An aspartate on a strand places a negative charge among the leucines of this binding site, which extends across a proline-bearing loop to a helix rich in aromatic residues. The target is a polymerase beta nucleotidyltransferase domain-containing protein from Clostridia.

Target sequence: MDIQSLCQKLSPVFESYGVSCCYLFGSRAGENYYHDSDIDLAVVFDNYSPEKHNLNLEIEIQDTVSEILAPLEVDLLFLQKAPIYLRFTVIKNGKVIYCSNEDFRTDFEDITIRDYLDFKPVLDMYYREMAEELIEKNGGRI

Starting design, a 66-residue minibinder that engages it with two helices: SEAARMLKIFVLSQILLKLYAEIFALLRKLRKLPKGSPEAEEVERQANEARAQYDGYDDQYIEARQ

The predicted pose of the binder on its target:
């Protein structure tokens, strides 16, 4: 199924649930911790609240999308509930396939980038230490 | 201290990644079970518990970054 067909099938669902933006991400990037699926989707809400956008709603939207796209296996996640590393990875590597609020999307992406860049020095420091330990164990070769 | 805060942020971020992956594995399992079955109810309970743990660590993560 191509991206245009995906957009056409899913746009009414996203409008119905008040989704502000959807990213297609995953399988081409080789990211494995969420990818038993043919299609990976991340949605964002401009009226996000933890009480409203809860696990039950996540399951409901997931089931609706899965029925429409059957027999393709689909994973759908609420990006605002995801850890910062995944949020950054999705906005960097993903493709916007639906957007009803461009101003919110650009603000969300700016905030995500800022939050990731604040976190990145911590991540880089500890990953560098792990890499140096691996190099020492392998006699200076990886 | 700043070093202790940075370590806490890193550790929390790794816990959050692991818990998030567990939640999604449970949700995939739930989709494959008959709705209302005892197995589905148990998996849903596990997913809700894992989400609660995730939210608790996420609150700590957000606080540590401030």
């Amino acid at each position: 199924m191509d991206i245009q067909s995906l957009c056409q099938k899913l746009s009414p669902v996203f409008e119905s649930y008040g989704v502000s933006c959807c990213y297609l991400f995953g399988s081409r990037a080789g990211e494995n911790y969420y990818h038993d699926s043919d299609i990976d989707l991340a949605v964002v809400f401009d009226n996000y609240s933890p009480e409203k956008h809860n696990l039950n709603l996540e399951i409901e939207i997931q089931d609706t999308v899965s029925e429409i796209l059957a027999p393709l296996e689909v994973d759908l996640l609420f990006l605002q509930k995801a850890p910062i590393y995944l949020r950054f990875t999705v906005i960097k590597n993903g493709k916007v396939i639906y957007c009803s609020n461009e101003d919110f999307r650009t603000d969300f992406e700016d905030i995500t980038i800022r939050d990731y860049l604040d976190f990145k020095p911590v991540l880089d420091m500890y990953y560098r230490e792990m890499a140096e330990e691996l190099i020492e164990k392998n006699g200076g070769r990886i | 201290s700043e070093a202790a805060r940075m370590l806490k942020i890193f550790v929390l971020s790794q816990i959050l990644l692991k818990l998030y992956a567990e939640i999604f594995a449970l949700l995939r399992k739930l989709r494959k079970l008959p709705k209302g079955s005892p197995e589905a109810e148990e998996v849903e309970r596990q997913a809700n518990e894992a989400r609660a743990q995730y939210d608790g660590y996420d609150d700590q993560y957000i606080e540590a970054r401030q």

Every structure and outcome here is computed, and none comes from a binding experiment. Each variant is built on and compared with the parent, the best design so far.

In which direction does Q14L/L27W push binding?

Result: Downward, by prediction, so the parent stays. The binder's Leu27 rests against target Leu55 and Ile59, whereas Trp27 keeps only Ile59. The binder adopts a different pose, with Leu14 on target Pro83, where Gln14 only grazed target Leu123 and Tyr127. Tryptophan may be too bulky for its slot.

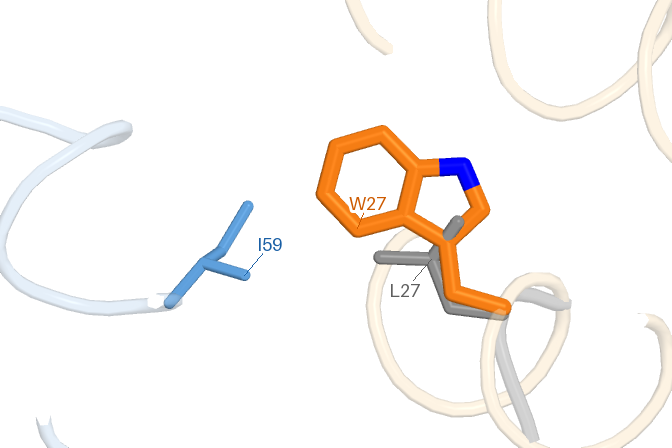
L27W near target Ile59, with the old binder laid onto the new pose, the old side chain gray, the new one orange and the target blue. Throughout, dashed lines are the polar contacts of just the one model drawn; a bond that most other predictions lack is treated as absent in the text.

Would dropping S13L/Y54L from the panel mean missing a better binder?

Result: No, predicted binding declines sharply. In the parent, Ser13 lies against target Phe119, while Tyr54 covers target Pro83 and hydrogen-bonds to the Lys81 backbone. The variant cannot be placed reliably, so crowding at 13 and loss of the tyrosine remain only possible causes.

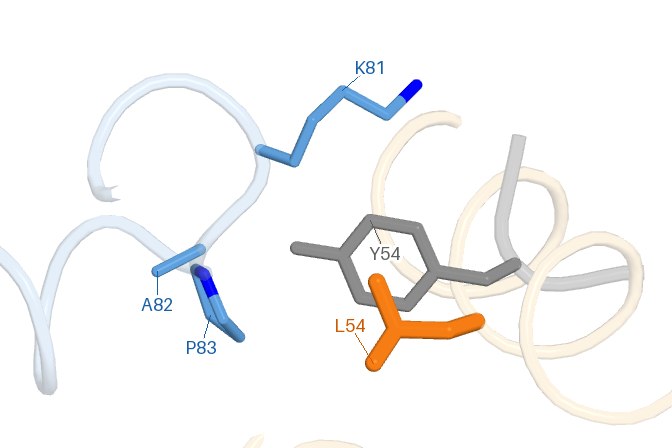
Y54L with target Lys81, Ala82 and Pro83.

I need a binder at least as good as the parent. Does M6N/L17V clear that bar?

Result: Yes, it is predicted to surpass it, and becomes the parent. Asn6 keeps the methionine's contact with target Val122 but loses Met125, and position 17 trades target Pro83 for Tyr85. These contacts do not readily explain the gain.

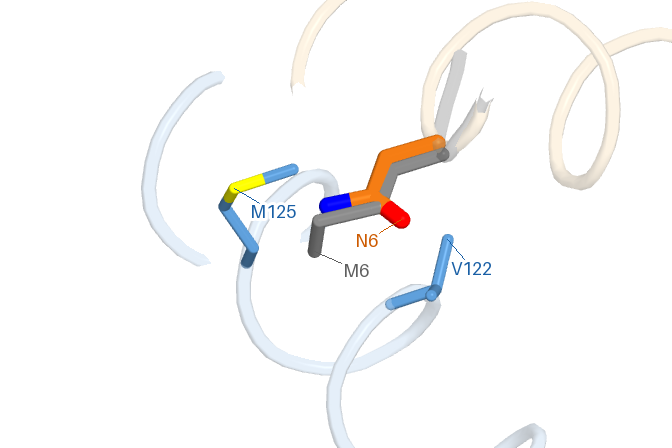
M6N with target Val122 and Met125.

Can you tell me whether L7V/R31S damages the interface?

Result: Yes, predicted binding suffers badly, and the variant is set aside. The parent's Leu7 lies on target Tyr126, and its Arg31 hydrogen-bonds to target Gln62 and forms a salt bridge with Asp75. No dependable pose emerges for the variant. Short, uncharged serine probably cannot replace the arginine, though valine may also cost something.

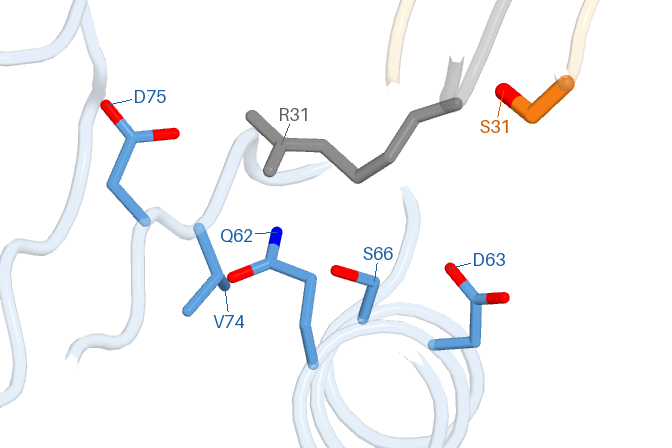
R31S with target Gln62, Asp63, Ser66, Val74 and Asp75.

Briefly: E44R/N48H and binding?

Result: The pair improves modelled binding and is carried forward. These second-helix positions still touch target Ile59 and Leu55, respectively, and each now hydrogen-bonds to target Asn56, plausibly adding polar recognition to existing packing. Elsewhere, binder Val17 reaches target Pro83, and binder Asp55 pairs with target Lys81.

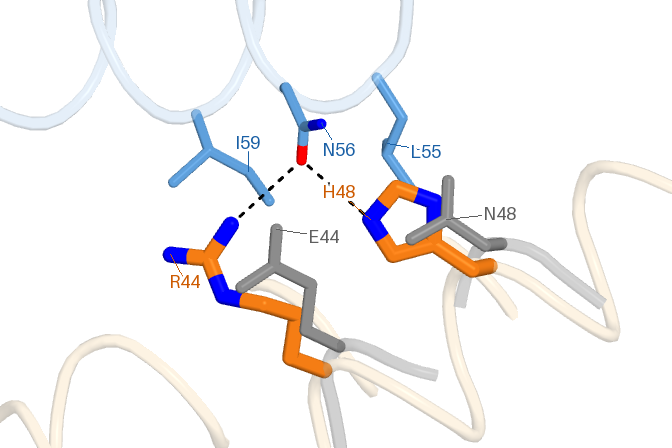
E44R/N48H with target Leu55, Asn56 and Ile59.

Which way does N6E/R65M push binding?

Result: Nowhere; predicted binding stays about level, and the parent is kept. Glu6 adds target Met125 to its Val122 contact. Arg65 only brushes target Asp115, whereas Met65 settles against Asp118 and Phe119. The extra packing brings no net benefit, perhaps because binder Gln14 loses its hydrogen bond to target Tyr127.

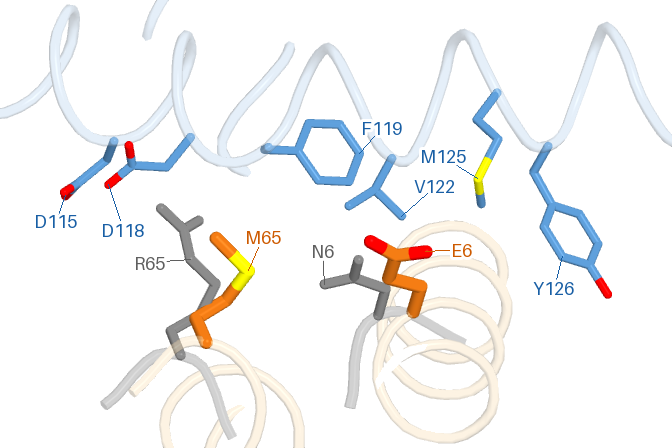
N6E/R65M with target Asp115, Asp118, Phe119, Val122 and Met125.

Would dropping F24R/R65M mean missing a better binder?

Result: Yes, it is predicted to bind better, and becomes the parent. Binder Phe24 simply leans on target Asp75 and Leu77. Arg24 keeps Leu77, forms salt bridges with target Glu58 and Asp75, and hydrogen-bonds to the Leu76 backbone. Met65 packs as it does in the neutral N6E/R65M variant, so the likelier source of the gain is a positive charge meeting an acidic patch.

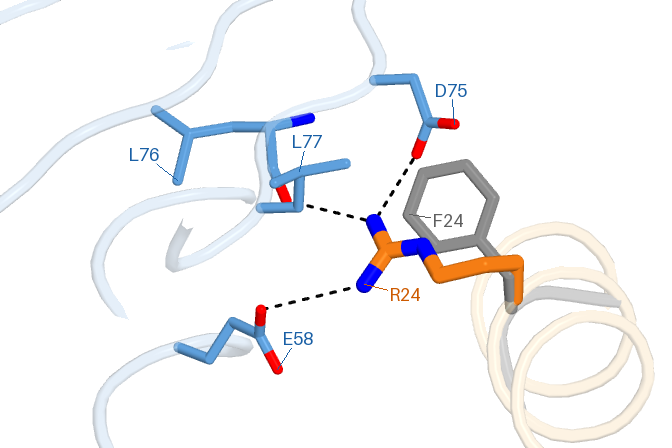
F24R with target Glu58, Asp75, Leu76 and Leu77.

Does F10Y/Q14K clear the bar set by the parent?

Result: Yes, it roughly matches the parent's predicted binding, without replacing it. Binder Phe10 nestles among target Leu123, Tyr126, Tyr127 and Met130, but the more polar Tyr10 retains only Tyr126. Lys14 finds no lasting partner, and binder Leu7 loses its backbone hydrogen bond to target Tyr126. The contacts leave unclear why this costs so little.

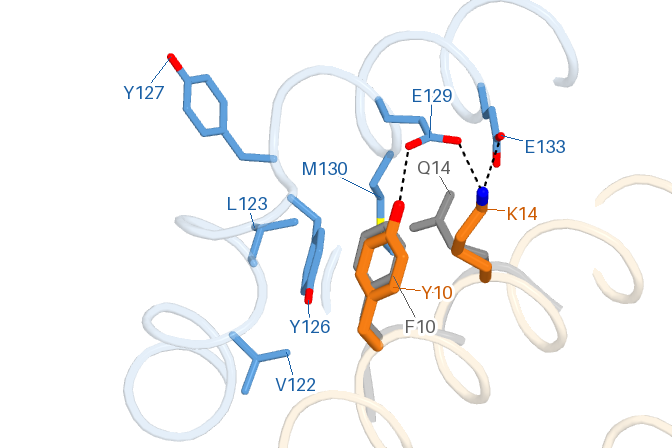
F10Y/Q14K with target Leu123, Tyr126, Tyr127 and Met130.

Does L7H/R51Q damage the interface?

Result: No, binding is expected to hold, and the parent stays. Like leucine, His7 both touches and hydrogen-bonds to target Tyr126. Gln51 gives up the arginine's hydrogen bond to the target Lys81 backbone, but also removes a positive charge beside that lysine. Binder Tyr54 takes over the bond, which may compensate.

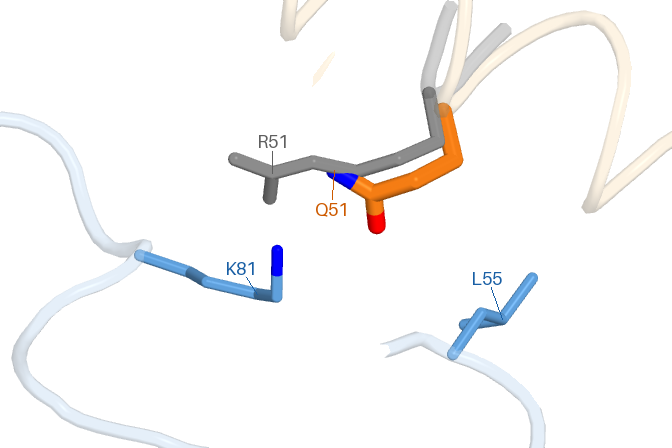
R51Q with target Leu55 and Lys81.

Briefly: R31H/Y54E and binding?

Result: The pair impairs predicted binding and is discarded. His31 hydrogen-bonds to target Asp63 and Ser66, abandoning the arginine's links to Gln62 and Asp75. Glu54 exchanges the tyrosine's packing against target Pro83 for a salt bridge with Lys81. The new polar contacts appear to be poor replacements, though either substitution could be responsible.

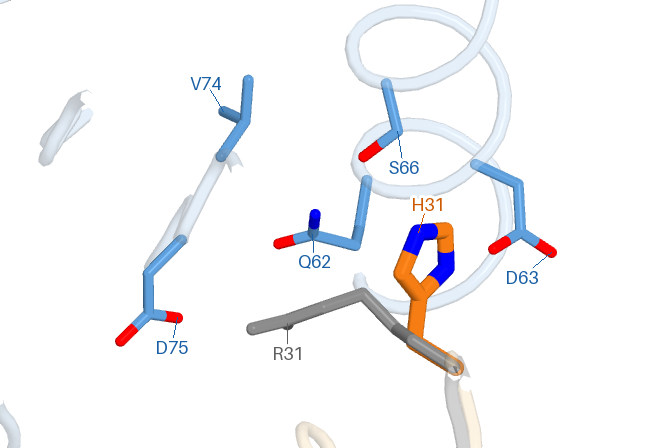
R31H with target Gln62, Asp63, Ser66 and Asp75.

In which direction does R44E/R51K push binding?

Result: Neither; computed binding hardly moves, and the parent stands. Restoring Glu44 removes the hydrogen bond to target Asn56 and most of the Ile59 contact. Lys51 shifts from target Lys81 to Leu55, while binder Tyr54 and Asp55 engage that target lysine. Arg44 thus seems dispensable in this setting.

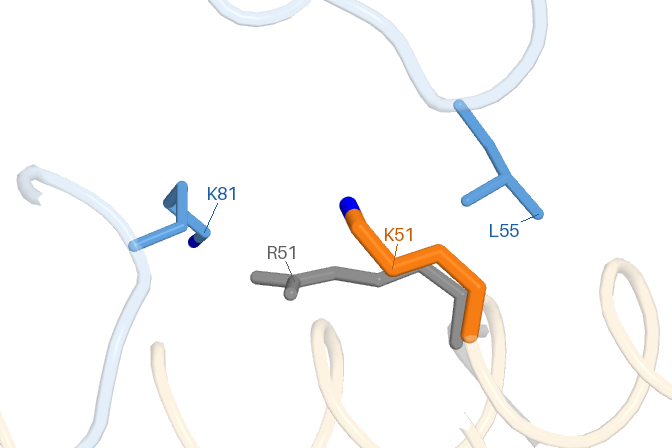
R51K with target Leu55 and Lys81.

Would leaving out Q14L/H48Q mean missing a better binder?

Result: No, it is predicted to bind about the same. Gln48 reproduces the histidine's contact with target Leu55 and its hydrogen bond to Asn56, as an amide readily can. Leu14 has no consistent partner. Its tolerance here points to Trp27 as the problem in Q14L/L27W, although the parents differ.

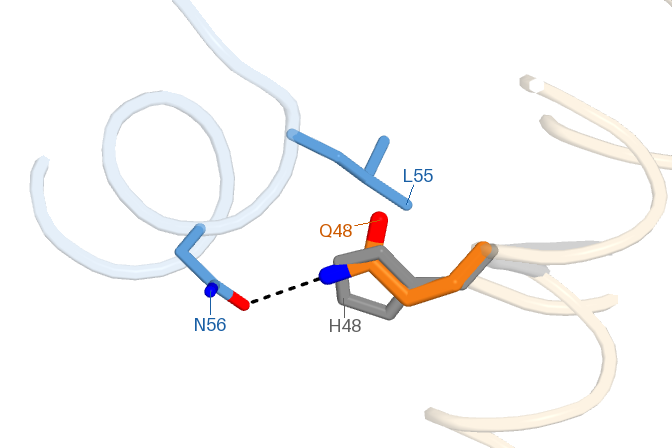
H48Q with target Leu55 and Asn56.

I need at least the parent's binding. Does L7M/R51D deliver it?

Result: Yes, the prediction is about equal, so the parent is retained. Met7 preserves the leucine's contacts with target Tyr126. Asp51 replaces the arginine's backbone hydrogen bond to target Lys81 with a salt bridge, and binder Tyr54 and Asp55 also engage that lysine. Even this better charge match yields no clear gain.

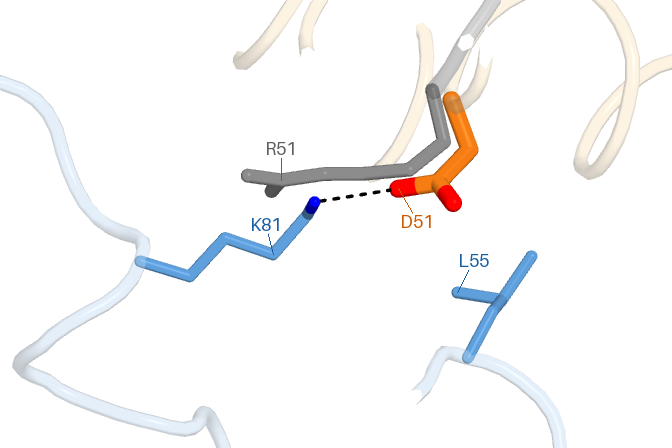
R51D with target Leu55 and Lys81.

Can you tell me whether Y20H/Y61F damages the interface?

Result: No, modelled binding likely holds; the parent is unchanged. His20 keeps the tyrosine's contacts with target Ala82 and Pro83 but loses Leu86. Phe61 stays on target Phe119 and adds Ile84. Both substitutions preserve a flat ring, which may be what these surfaces need.

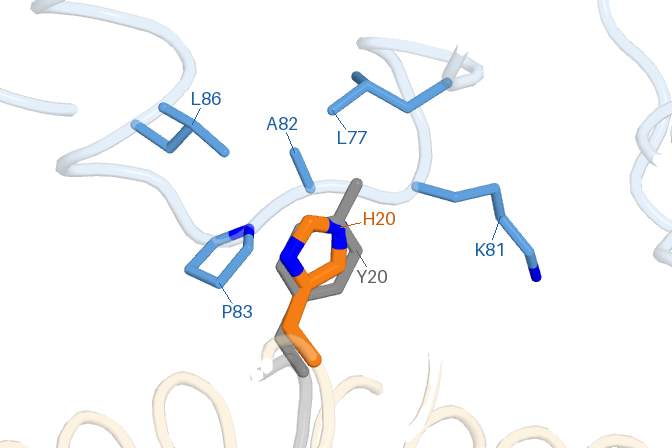
Y20H with target Ala82, Pro83 and Leu86.

Briefly: N6Y/R31K and binding?

Result: Little predicted effect, and no change of parent. Tyr6 touches target Val122 and Met125, as Asn6 does. Lys31 still lies along target Gln62, but swaps the arginine's polar links for a salt bridge with target Glu73 and a hydrogen bond to the Val74 backbone. Set beside serine and histidine, this suggests that position 31 favors a long, positive side chain.

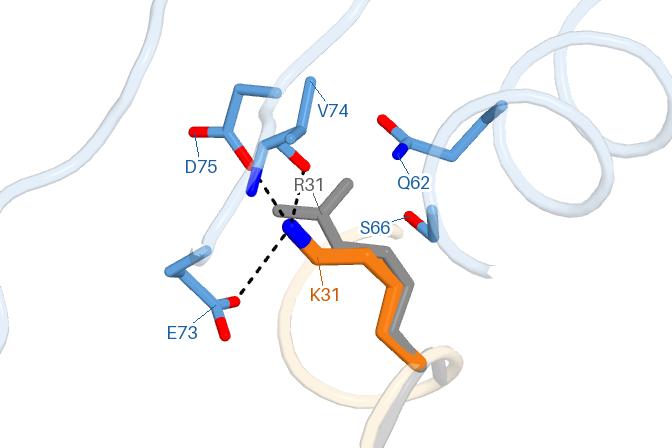
R31K with target Gln62, Glu73, Val74 and Asp75.

Which way does Y20V/Y61I push binding?

Result: Steeply downward in the prediction, so the parent stays. Val20 keeps target Pro83 but loses Ala82 and Leu86, and Ile61 loses hold of target Phe119. Binder Arg24 also gives up target Glu58 and Leu76 while gaining Asp40, and binder Arg31 loses its hydrogen bond to target Gln62. Branched aliphatic side chains probably cannot fill the space of one or both rings.

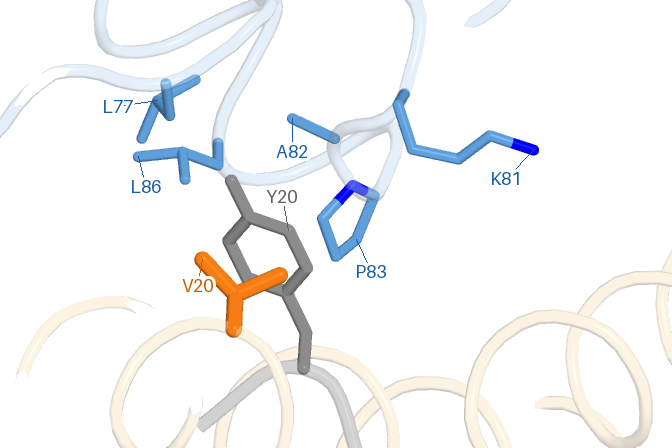
Y20V with target Ala82, Pro83 and Leu86.

Would dropping V17A/R51K mean missing a better binder?

Result: No, predicted binding is about the same. The smaller Ala17 loses target Tyr85 and only skims Pro83. Lys51 again moves to target Leu55 as binder Tyr54 and Asp55 take up target Lys81. The Tyr85 contact appears either minor or compensated.

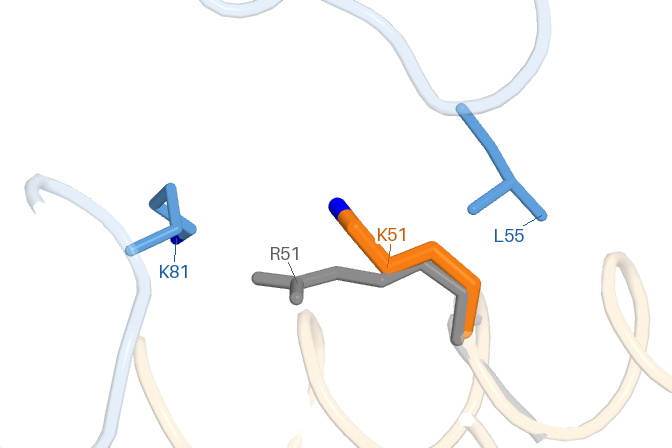
R51K with target Leu55 and Lys81.

The best design overall is M6N/L17V/F24R/E44R/N48H/R65M. It is predicted to bind far better than the starting design, with a confidently modelled interface.

Final sequence: SEAARNLKIFVLSQILVKLYAEIRALLRKLRKLPKGSPEAEEVRRQAHEARAQYDGYDDQYIEAMQ

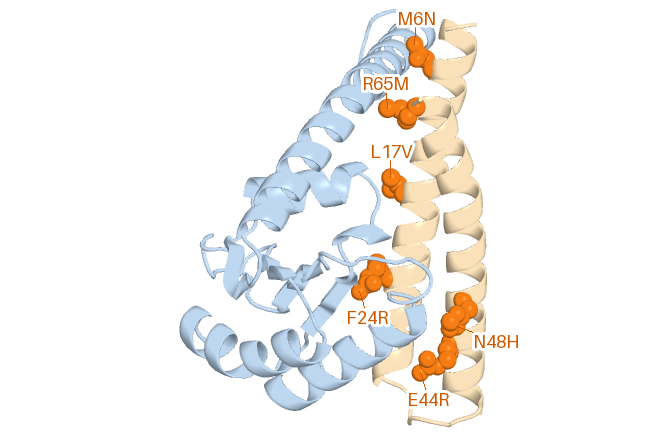
The final complex, with the target pale blue, the binder pale orange and the side chains that differ from the start as orange spheres.

The predictions favor a binder that meets the target's acidic patch around Glu58 and Asp75 with long, positive side chains: arginine at 24, and arginine or lysine at 31. Binder Arg28 also pairs with target Asp75, though it is never varied. The predictions also favor rings at binder positions 20 and 54, against the target's Pro83 loop, and at 61, against target Phe119. Leucine at 27 suits target Leu55 and Ile59, and histidine or glutamine at 48 suits target Asn56. Binder positions 6, 17 and 51 accept varied side chains.

The substitutions to avoid, by the same predictions, are serine or histidine at 31, tryptophan at 27, and non-aromatic replacements at 20, 54 and 61, with leucine at 13 and valine at 7 also suspect. Because every variant changes a pair of residues, each of these single-position preferences remains an inference.